# A nanobody against a Comamonas DUF3297 protein

A binding site that mixes oily and charged groups poses a problem of accounting: burying the first pays, while burying the second costs unless a partner replaces the displaced water. The DUF3297 family protein from Comamonas offers such a surface, with aliphatic and aromatic side chains set among acids, arginines and exposed backbone. The binder here is a 120-residue nanobody. All structures are computed, and every change in binding is a prediction rather than a measurement.

Target sequence: MTQPTERPALPDHLSIDPRSPHFVAAVFEHDVGIRFNGQERQDVEEYCVSEGWVKVPAGKTLDRKGRPLLMKLKGTVEAYYR

Starting nanobody: QVQLQESGGGLVQPGGSLRLSCAASGSIVSRYNRGWYRQDPGKGRELVALISPSDSPYYAGSVKGRFTISRDNAKNTVYLEMSSLKPEDTAVYYCNAMPPSLSNLRQQFWGQGTQVTVSS

Predicted complex (target, then binder):
Amino acid sequence: MTQPTERPALPDHLSIDPRSPHFVAAVFEHDVGIRFNGQERQDVEEYCVSEGWVKVPAGKTLDRKGRPLLMKLKGTVEAYYR
Amino acid sequence: QVQLQESGGGLVQPGGSLRLSCAASGSIVSRYNRGWYRQDPGKGRELVALISPSDSPYYAGSVKGRFTISRDNAKNTVYLEMSSLKPEDTAVYYCNAMPPSLSNLRQQFWGQGTQVTVSS
């Protein structure tokens, strides 16, 4: 069930993949920004702030289910609402 | 500019079937997650079904086994086949195109909605 009247706090771990247990649909009604090592990234598909990583596409290579091959980058992660 | 247009809503009896369509202008949406949400008056939107660019579907538990989402990229159109409809499926159904990136959600697009009413 969504929370239509209140913007949720951004989760520590968030994924754009609806099959992930870290998918939180209510967050996606809002505009989210991700900084990695102090720089904005436009290609983040998953992050975890406490563990300090983001997952981003590794070029245009796809796995056997047609999803982009992702690479995990370790560093400082900030997530915020724009 | 991408625009989404839903069609196929209407009034059906319980146990009936409907097929919703969502045509999109613009080929860029072939790389987007495409989906259907629904909303009752006074409630928030809930995700009903989503299909990835690789045609991998996701369904909410309340519709799994009854609804089928599919995508035709040649027509930039997604479909929601709804069967065994129940009164609780009554809602406005919105189609959505959402980029596969957390940091680019401003580029998601919504249709204007189509009413589905399941009533005897």
């Amino acid at each position: 069930m969504t929370q239509p009247t209140e913007r949720p706090a951004l989760p520590d771990h968030l994924s754009i993949d609806p099959r992930s247990p870290h998918f939180v649909a209510a967050v996606f009604e809002h505009d989210v920004g991700i900084r990695f090592n102090g720089q904005e990234r436009q290609d983040v598909e998953e992050y975890c702030v406490s563990e300090g990583w983001v997952k981003v596409p590794a070029g245009k290579t796809l796995d056997r289910k047609g999803r982009p091959l992702l690479m995990k980058l370790k560093g400082t992660v900030e997530a915020y609402y724009r | 500019q991408v625009q989404l247009q839903e069609s196929g809503g209407g009034l059906v009896q319980p146990g009936g079937s409907l097929r919703l369509s969502c045509a999109a202008s613009g080929s860029i949406v072939s790389r987007y997650n495409r989906g259907w949400y629904r909303q009752d008056p006074g409630k928030g939107r809930e995700l009903v079904a989503l299909i990835s660019p690789s045609d991998s579907p996701y369904y909410a538990g309340s519709v799994k086994g009854r609804f089928t989402i599919s995508r035709d990229n040649a027509k930039n159109t997604v479909y929601l086949e709804m069967s065994s409809l129940k009164p609780e499926d009554t809602a406005v159904y919105y189609c959505n195109a959402m980029p596969p990136s957390l940091s680019n959600l401003r580029q998601q697009f919504w249709g204007q909605g189509t009413q589905v009413t399941v009533s005897s």

Numbering runs sequentially along each chain, not by an antibody scheme. In the starting model, the binder's CDR3 loop lies against target Ile16, Phe28 and the stretch from Arg41 to Tyr47, while CDR2 meets target Pro18 and Arg19. Each round edits the incumbent, the best design so far, and is judged against it.

## CDR3 and the neighbouring loops

Round 1. Should Pro99Gly/Leu105Ile be adopted, the target is predicted to be held about as tightly. In the incumbent's CDR3, Pro99 only grazes target Ile16, and Leu105 rests on target Phe28 and Val32. The edits loosen the backbone and move a hydrophobic branch, but the variant has no reliable pose, so the tie says little. Neither is kept.

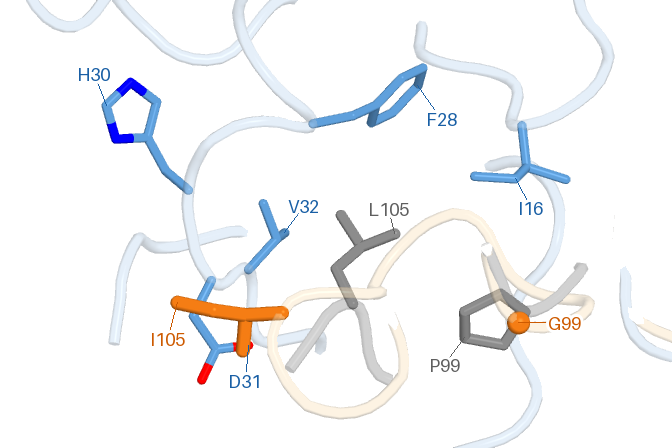
Pro99Gly/Leu105Ile laid onto the earlier pose near target Ile16, Phe28 and Val32, with old side chains gray, new ones orange and target residues blue. These views use one predicted model apiece and draw its polar contacts as dashes; the text follows the consensus of the predictions, so the two can differ.

Round 2. Given Leu102Val/Ser103His, the variant is expected to fall short of the incumbent in binding. Leu102 nestles among target Leu14, Ile16, Phe28 and Val44 to Tyr47, while Ser103 hydrogen-bonds to the backbone of target Arg41. Valine may underfill the first space, or histidine crowd the second; the model cannot place the variant with confidence.

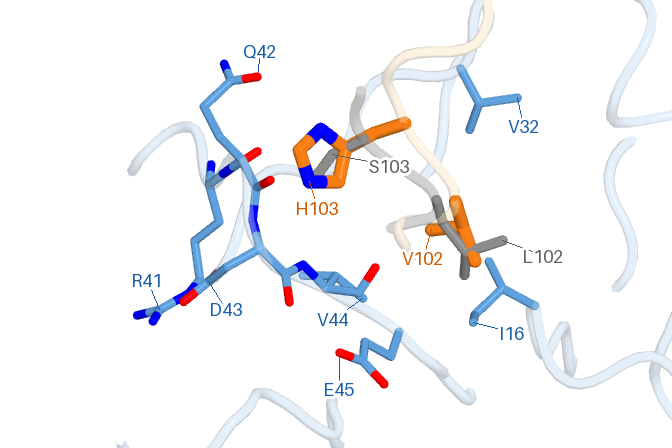
Leu102Val/Ser103His with target Ile16, Arg41, Gln42 and Val44.

Round 3. The status of Tyr58Trp/Met98Glu is diminished predicted affinity. Tyr58 in CDR2 leans on target Pro18, and Met98 in CDR3 on target Ile16 and Phe28. A carboxylate would suit that oily patch poorly, but the pose is uncertain and the larger ring may share the blame.

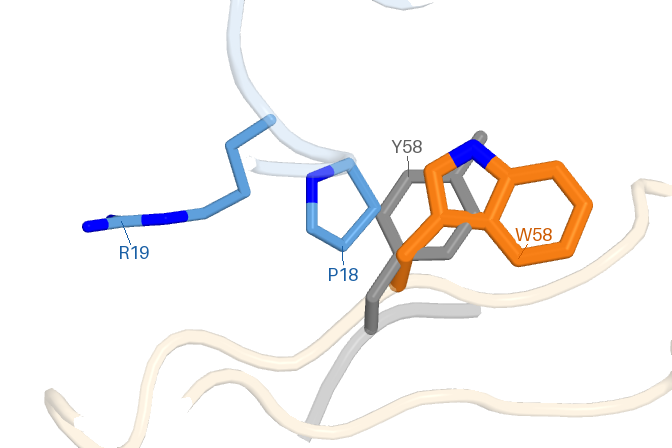
Tyr58Trp beside target Pro18 and Arg19.

Round 4. With Leu102Tyr/Ser103Asp, the modelled hold on the target weakens. No trustworthy pose replaces the leucine's packing and the serine's hydrogen bond. Tyrosine may be too long for its recess, and aspartate cannot donate a hydrogen bond as serine does, but the two effects are not separable.

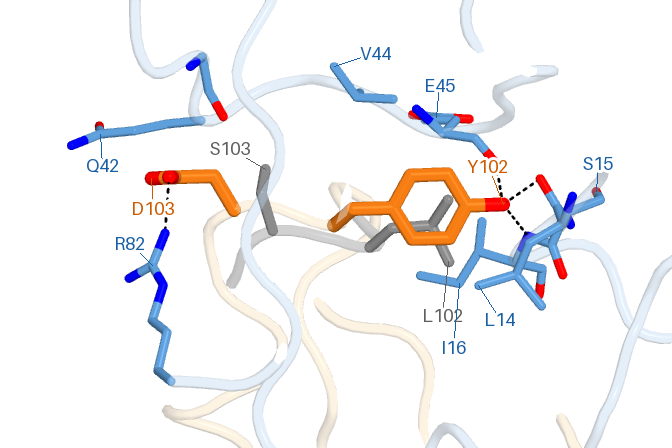
Leu102Tyr/Ser103Asp with target Leu14, Ile16, Arg41 and Val44.

## The rim at target Ile16 and Pro18

Round 5. Given Asn33Trp, the variant is expected roughly to equal the incumbent in binding. Asn33 in CDR1 scarcely reaches target Ile16. An indole offers more surface, but no dependable pose shows it being used, and the starting design stays.

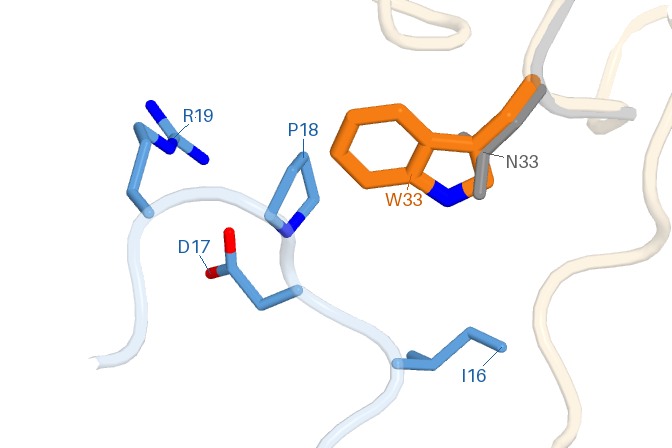
Asn33Trp near target Ile16, Asp17, Pro18 and Arg19.

Round 6. For Pro57Val, computed affinity improves, and the variant becomes the incumbent. The CDR2 proline brushes target Arg19, and the valine merely brushes target Pro18, but the whole pose shifts. Binder Ser54, Ser56 and Tyr58 gain packing on target Arg67, Pro18 and Phe23 respectively. Binder Met98 leaves target Ile16, and Ser103 loses contacts with target Gln42 and Arg82. Removing proline's ring plausibly lets the loop settle differently, so that the benefit comes through its neighbours.

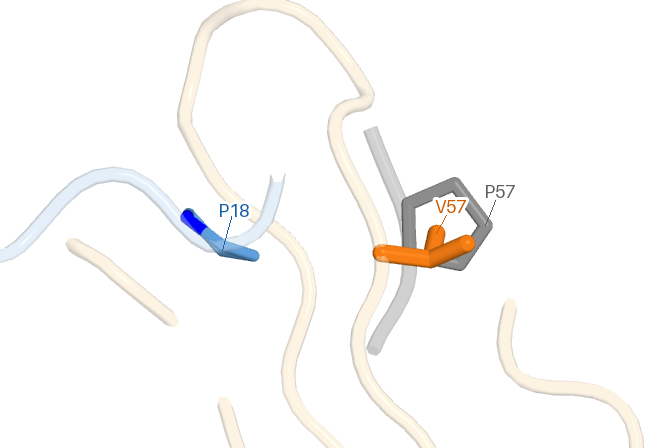
Pro57Val beside target Pro18, with the old binder laid onto the new pose.

## The tip of CDR3

Round 7. Should Ser103Arg be adopted, the predicted hold becomes far weaker. The incumbent's serine bonds to the backbone of target Arg41, whereas the variant finds no convincing pose. A long cation may be hard to house so near the target's own arginine.

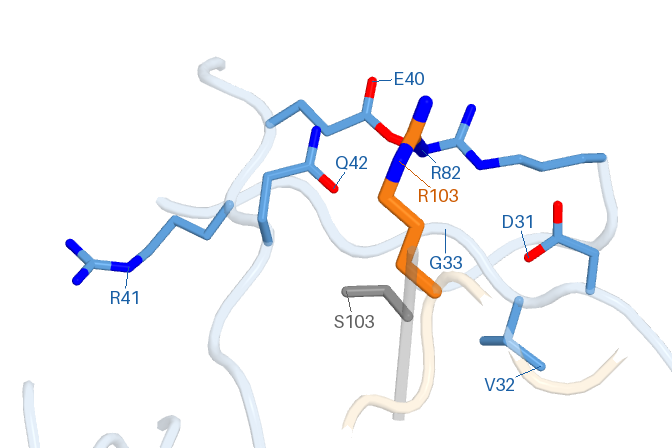
Ser103Arg among target Asp31, Arg41, Gln42 and Arg82.

Round 8. Given Ser103Ile, the variant is expected to fall far short of the incumbent. Isoleucine lacks the hydroxyl for bonding to target Arg41, and again the pose is unresolved. Since a neutral side chain also fares badly, charge alone seems not to be the trouble.

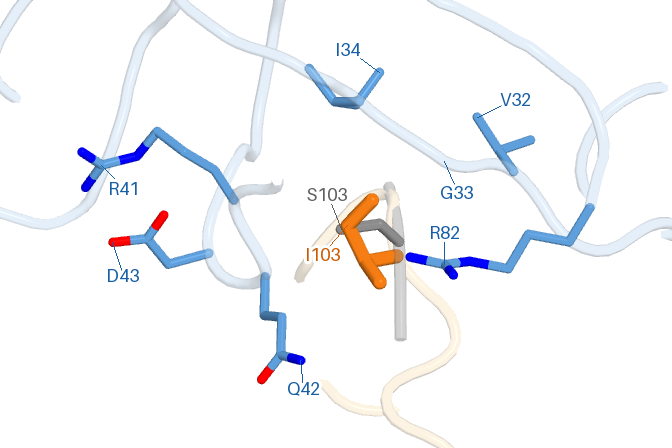
Ser103Ile among target Val32, Ile34, Arg41 and Gln42.

Round 9. The status of Leu102Ile is greatly improved predicted affinity, and it is carried forward. Like leucine, isoleucine packs on target Leu14, Phe28, Ile34 and Glu45 to Tyr47 and pairs its backbone with target Val44. It adds target Ser15, while packing on Ile16 and Val44 recedes. Binder Ser103 moves its hydrogen bond from target Arg41 to Gln42, and the binder's framework Arg45 gains a salt bridge to target Asp31 and a bond to the backbone of target Glu29. The two isomers are equal in size, so branching nearer the backbone probably seats the loop better.

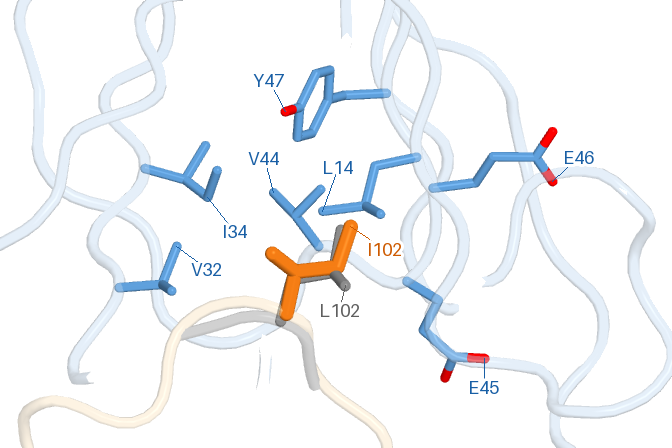
Leu102Ile among target Leu14, Ile34, Val44 and Tyr47.

## CDR2, CDR1 and the target's Ile16 to Ala25 stretch

Round 10. With Ser54Asn/Tyr58Lys, the target is predicted to be held far more weakly. Asn54 hardly touches target Arg67, on which serine packs. Lys58 keeps target Phe23 but loses Ala25, as might be expected when a flexible chain replaces a flat ring. The pose shifts, and binder Tyr37 and Arg45 lose their bonds to target Phe28, Glu29 and Asp31. Either edit could be responsible.

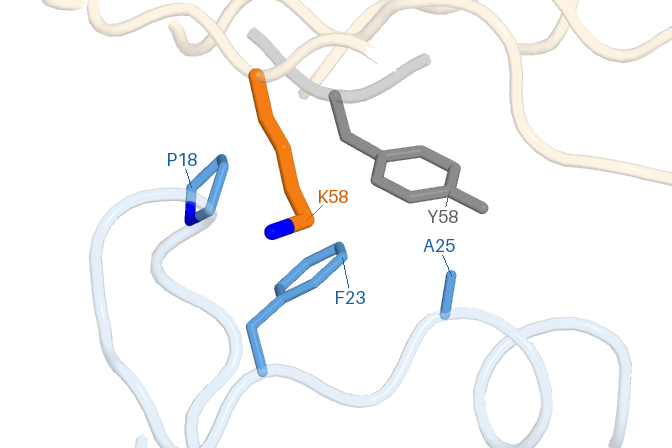
Tyr58Lys with target Pro18, Phe23 and Ala25.

Round 11. Given Ser56Tyr/Arg106Asn, expected binding lies far below the incumbent's. Tyr56 retains serine's hydrogen bond to target Arg19 but trades packing on Pro18 for Arg67. Position 106 in CDR3 moves from target Gln42 to Asp31. The binder shifts and sheds the same framework bonds as in round 10, perhaps displaced by the bulkier ring, though neither edit is isolated.

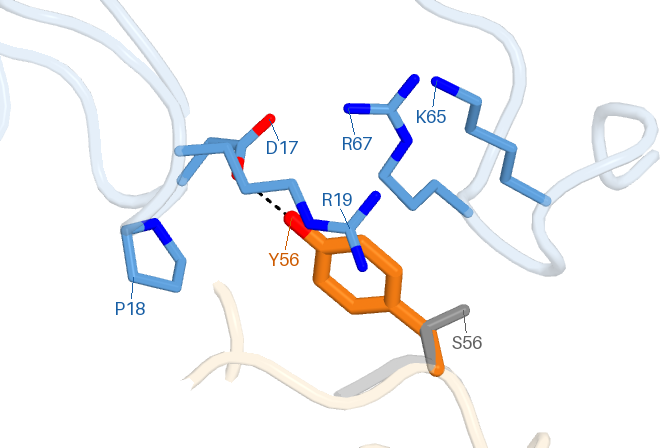
Ser56Tyr near target Pro18, Arg19 and Arg67, with the old binder laid onto the new pose.

Round 12. For Asn33His, computed affinity is sharply diminished. Where asparagine skims target Ile16, histidine bonds to its backbone and packs on both it and Pro18. However, binder Arg45 and Asn104 lose contacts with target Asp31, and Leu105 with target Val32. The local gain appears to be paid for across the interface.

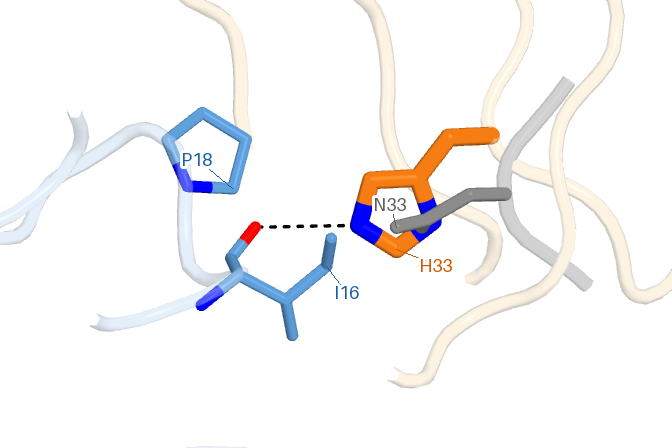
Asn33His against target Ile16 and Pro18.

Round 13. Should Tyr58Trp be adopted alone, the modelled hold is far weaker. Both rings pack on target Phe23 and Ala25, so the extra bulk finds no new partner. CDR3 gains some contacts, but binder Arg45 and Leu47 lose theirs around target Glu29 and Asp31. The indole may nudge the framework away.

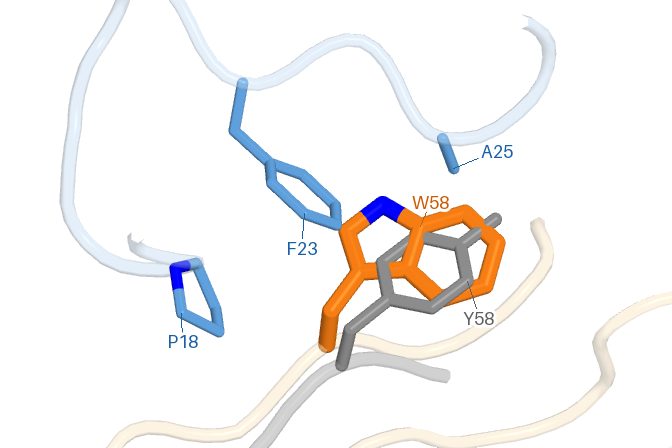
Tyr58Trp against target Pro18, Phe23 and Ala25.

## CDR3 along the target's backbone

Round 14. Given Ser101Ala, the variant is expected to bind less well than the incumbent. Serine bonds to the backbone of target Gln42, whereas alanine only rests against target Asp43. The framework contacts of binder Arg45 and Leu47 lapse too. The hydroxyl apparently helps pin the loop.

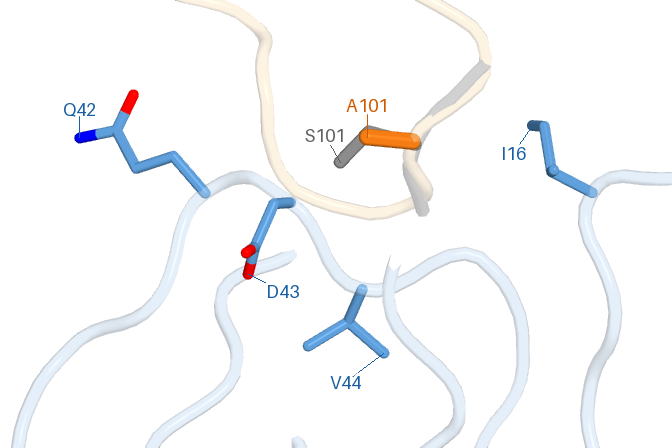
Ser101Ala beside target Gln42, Asp43 and Val44.

Round 15. The status of Pro100Trp is much diminished predicted affinity. Proline lightly touches target Ile16 and Glu45. Tryptophan packs on both, adds Asp17 and Pro18, and hydrogen-bonds to Glu45, which also gains a salt bridge from binder Arg31. Yet binder Arg45 and Leu47 again let go of the target. Proline's hold on the loop's shape may be worth more than the added surface.

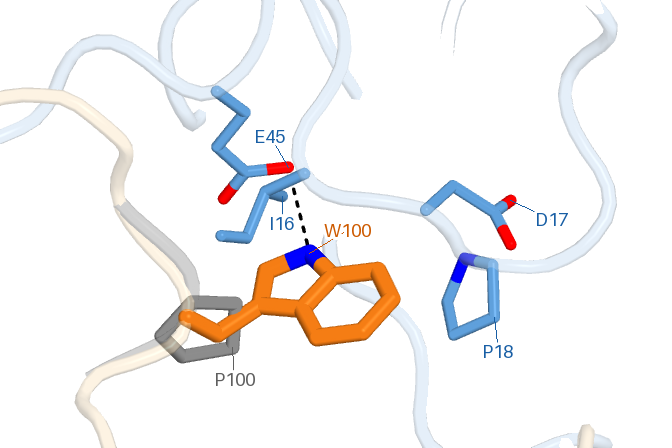
Pro100Trp with target Ile16, Asp17, Pro18 and Glu45.

Round 16. With Asn104Phe, the target is predicted to be held far more weakly. The incumbent's asparagine bonds to the backbone of target His30 and Val32, pairs its own backbone with Val32, and packs on Asp31. Phenylalanine makes only glancing contact with target Val32 and Arg82, and binder Leu105 slips off Val32. Exposed peptide groups need polar partners, which a phenyl ring cannot supply.

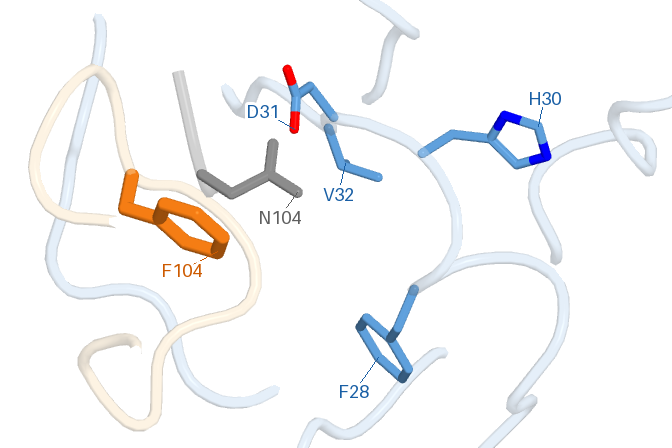
Asn104Phe near target Phe28, His30, Asp31 and Val32.

## Target Arg67 and the Gln42 loop

Round 17. Given Ser54Asp/Arg106Gly, the variant is expected to surpass the incumbent in binding, and both edits are kept. Asp54 preserves serine's packing on target Arg67 and adds a salt bridge. Gly106 gives up arginine's packing on target Gln42 and makes no lasting contact, and binder Ser103 loses its bond to Gln42. The new charge pair is an attractive explanation, but the glycine may also contribute.

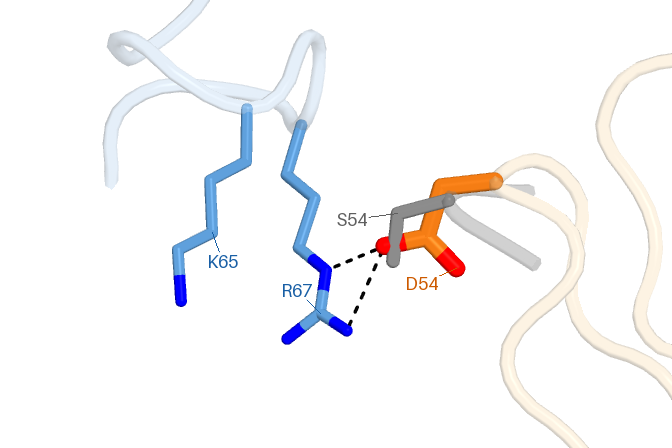
Ser54Asp beside target Lys65 and Arg67.

Round 18. For Asp54Glu, computed affinity falls steeply. Glutamate still packs on target Arg67, but the salt bridge disappears, as does the packing of binder Leu105 on target Asp31. The charge is unchanged, so the extra methylene probably carries the carboxylate out of position.

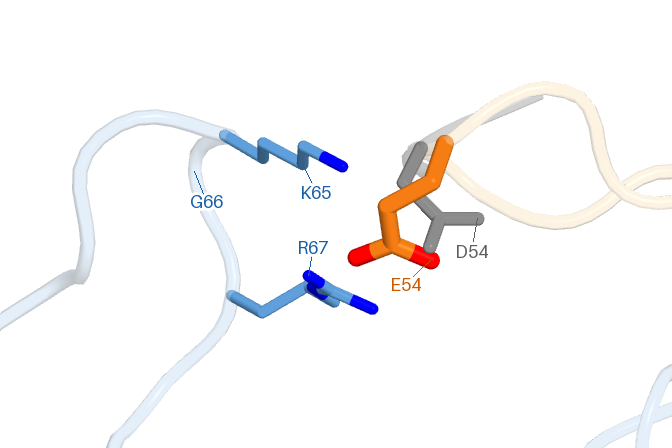
Asp54Glu with target Lys65, Gly66 and Arg67.

Round 19. Should Ser103Gly be adopted, the predicted hold is far weaker. Serine by now only skirts target Val32 to Ile34, Arg41, Gln42 and Val44, and glycine's contacts are similarly faint. They do not explain the loss, though glycine may leave the loop too mobile.

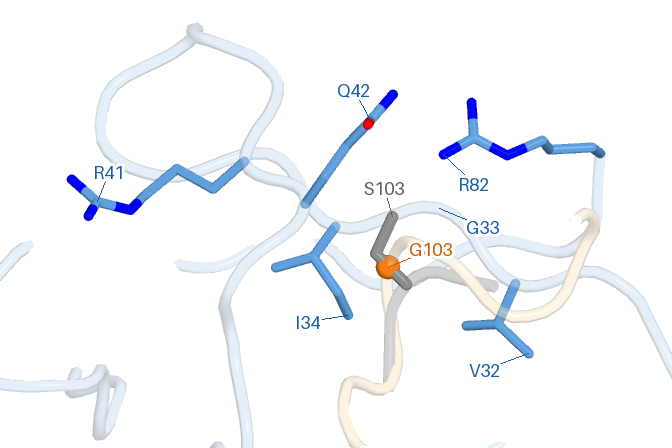
Ser103Gly among target Val32, Ile34, Arg41 and Gln42.

## The assembled interface

The best design is the round 17 variant, which carries Ser54Asp/Pro57Val/Leu102Ile/Arg106Gly. It is predicted to bind far better than the starting nanobody, and its interface is modelled with confidence.

Final sequence: QVQLQESGGGLVQPGGSLRLSCAASGSIVSRYNRGWYRQDPGKGRELVALISPDDSVYYAGSVKGRFTISRDNAKNTVYLEMSSLKPEDTAVYYCNAMPPSISNLGQQFWGQGTQVTVSS

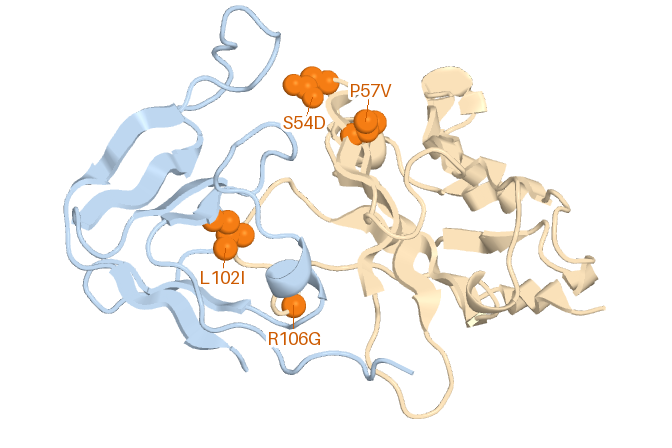
The final complex, with the target pale blue, the binder pale orange and side chains that differ from the start as orange spheres.

## What the target asks of a binder

The predictions favor a branched aliphatic anchor at binder position 102, isoleucine over leucine, set among target Leu14, Ile16, Phe28, Ile34 and Tyr47. Around it they favor small polar residues: Ser101 and Asn104 to bond with the target's backbone, and Ser103, for which every replacement tried fares worse. Binder Leu105 covers target Val32 and Tyr80, and position 106 can do without a side chain.

In CDR2, they favor valine over proline at 57, tyrosine at 58 against target Phe23 and Ala25, and a short acid at 54 facing target Arg67, with Ser56 bonding to target Arg19. The binder's framework Tyr37 and Leu47 complete the interface at target Phe28 and Glu29.

The changes to avoid are those that strip a backbone-binding polar group, lengthen the acid at 54, or add bulk at the rim, as with His33, Trp58 and Trp100. In these models, such bulk tends to cost contacts around target Glu29 to Val32, whatever it gains nearby.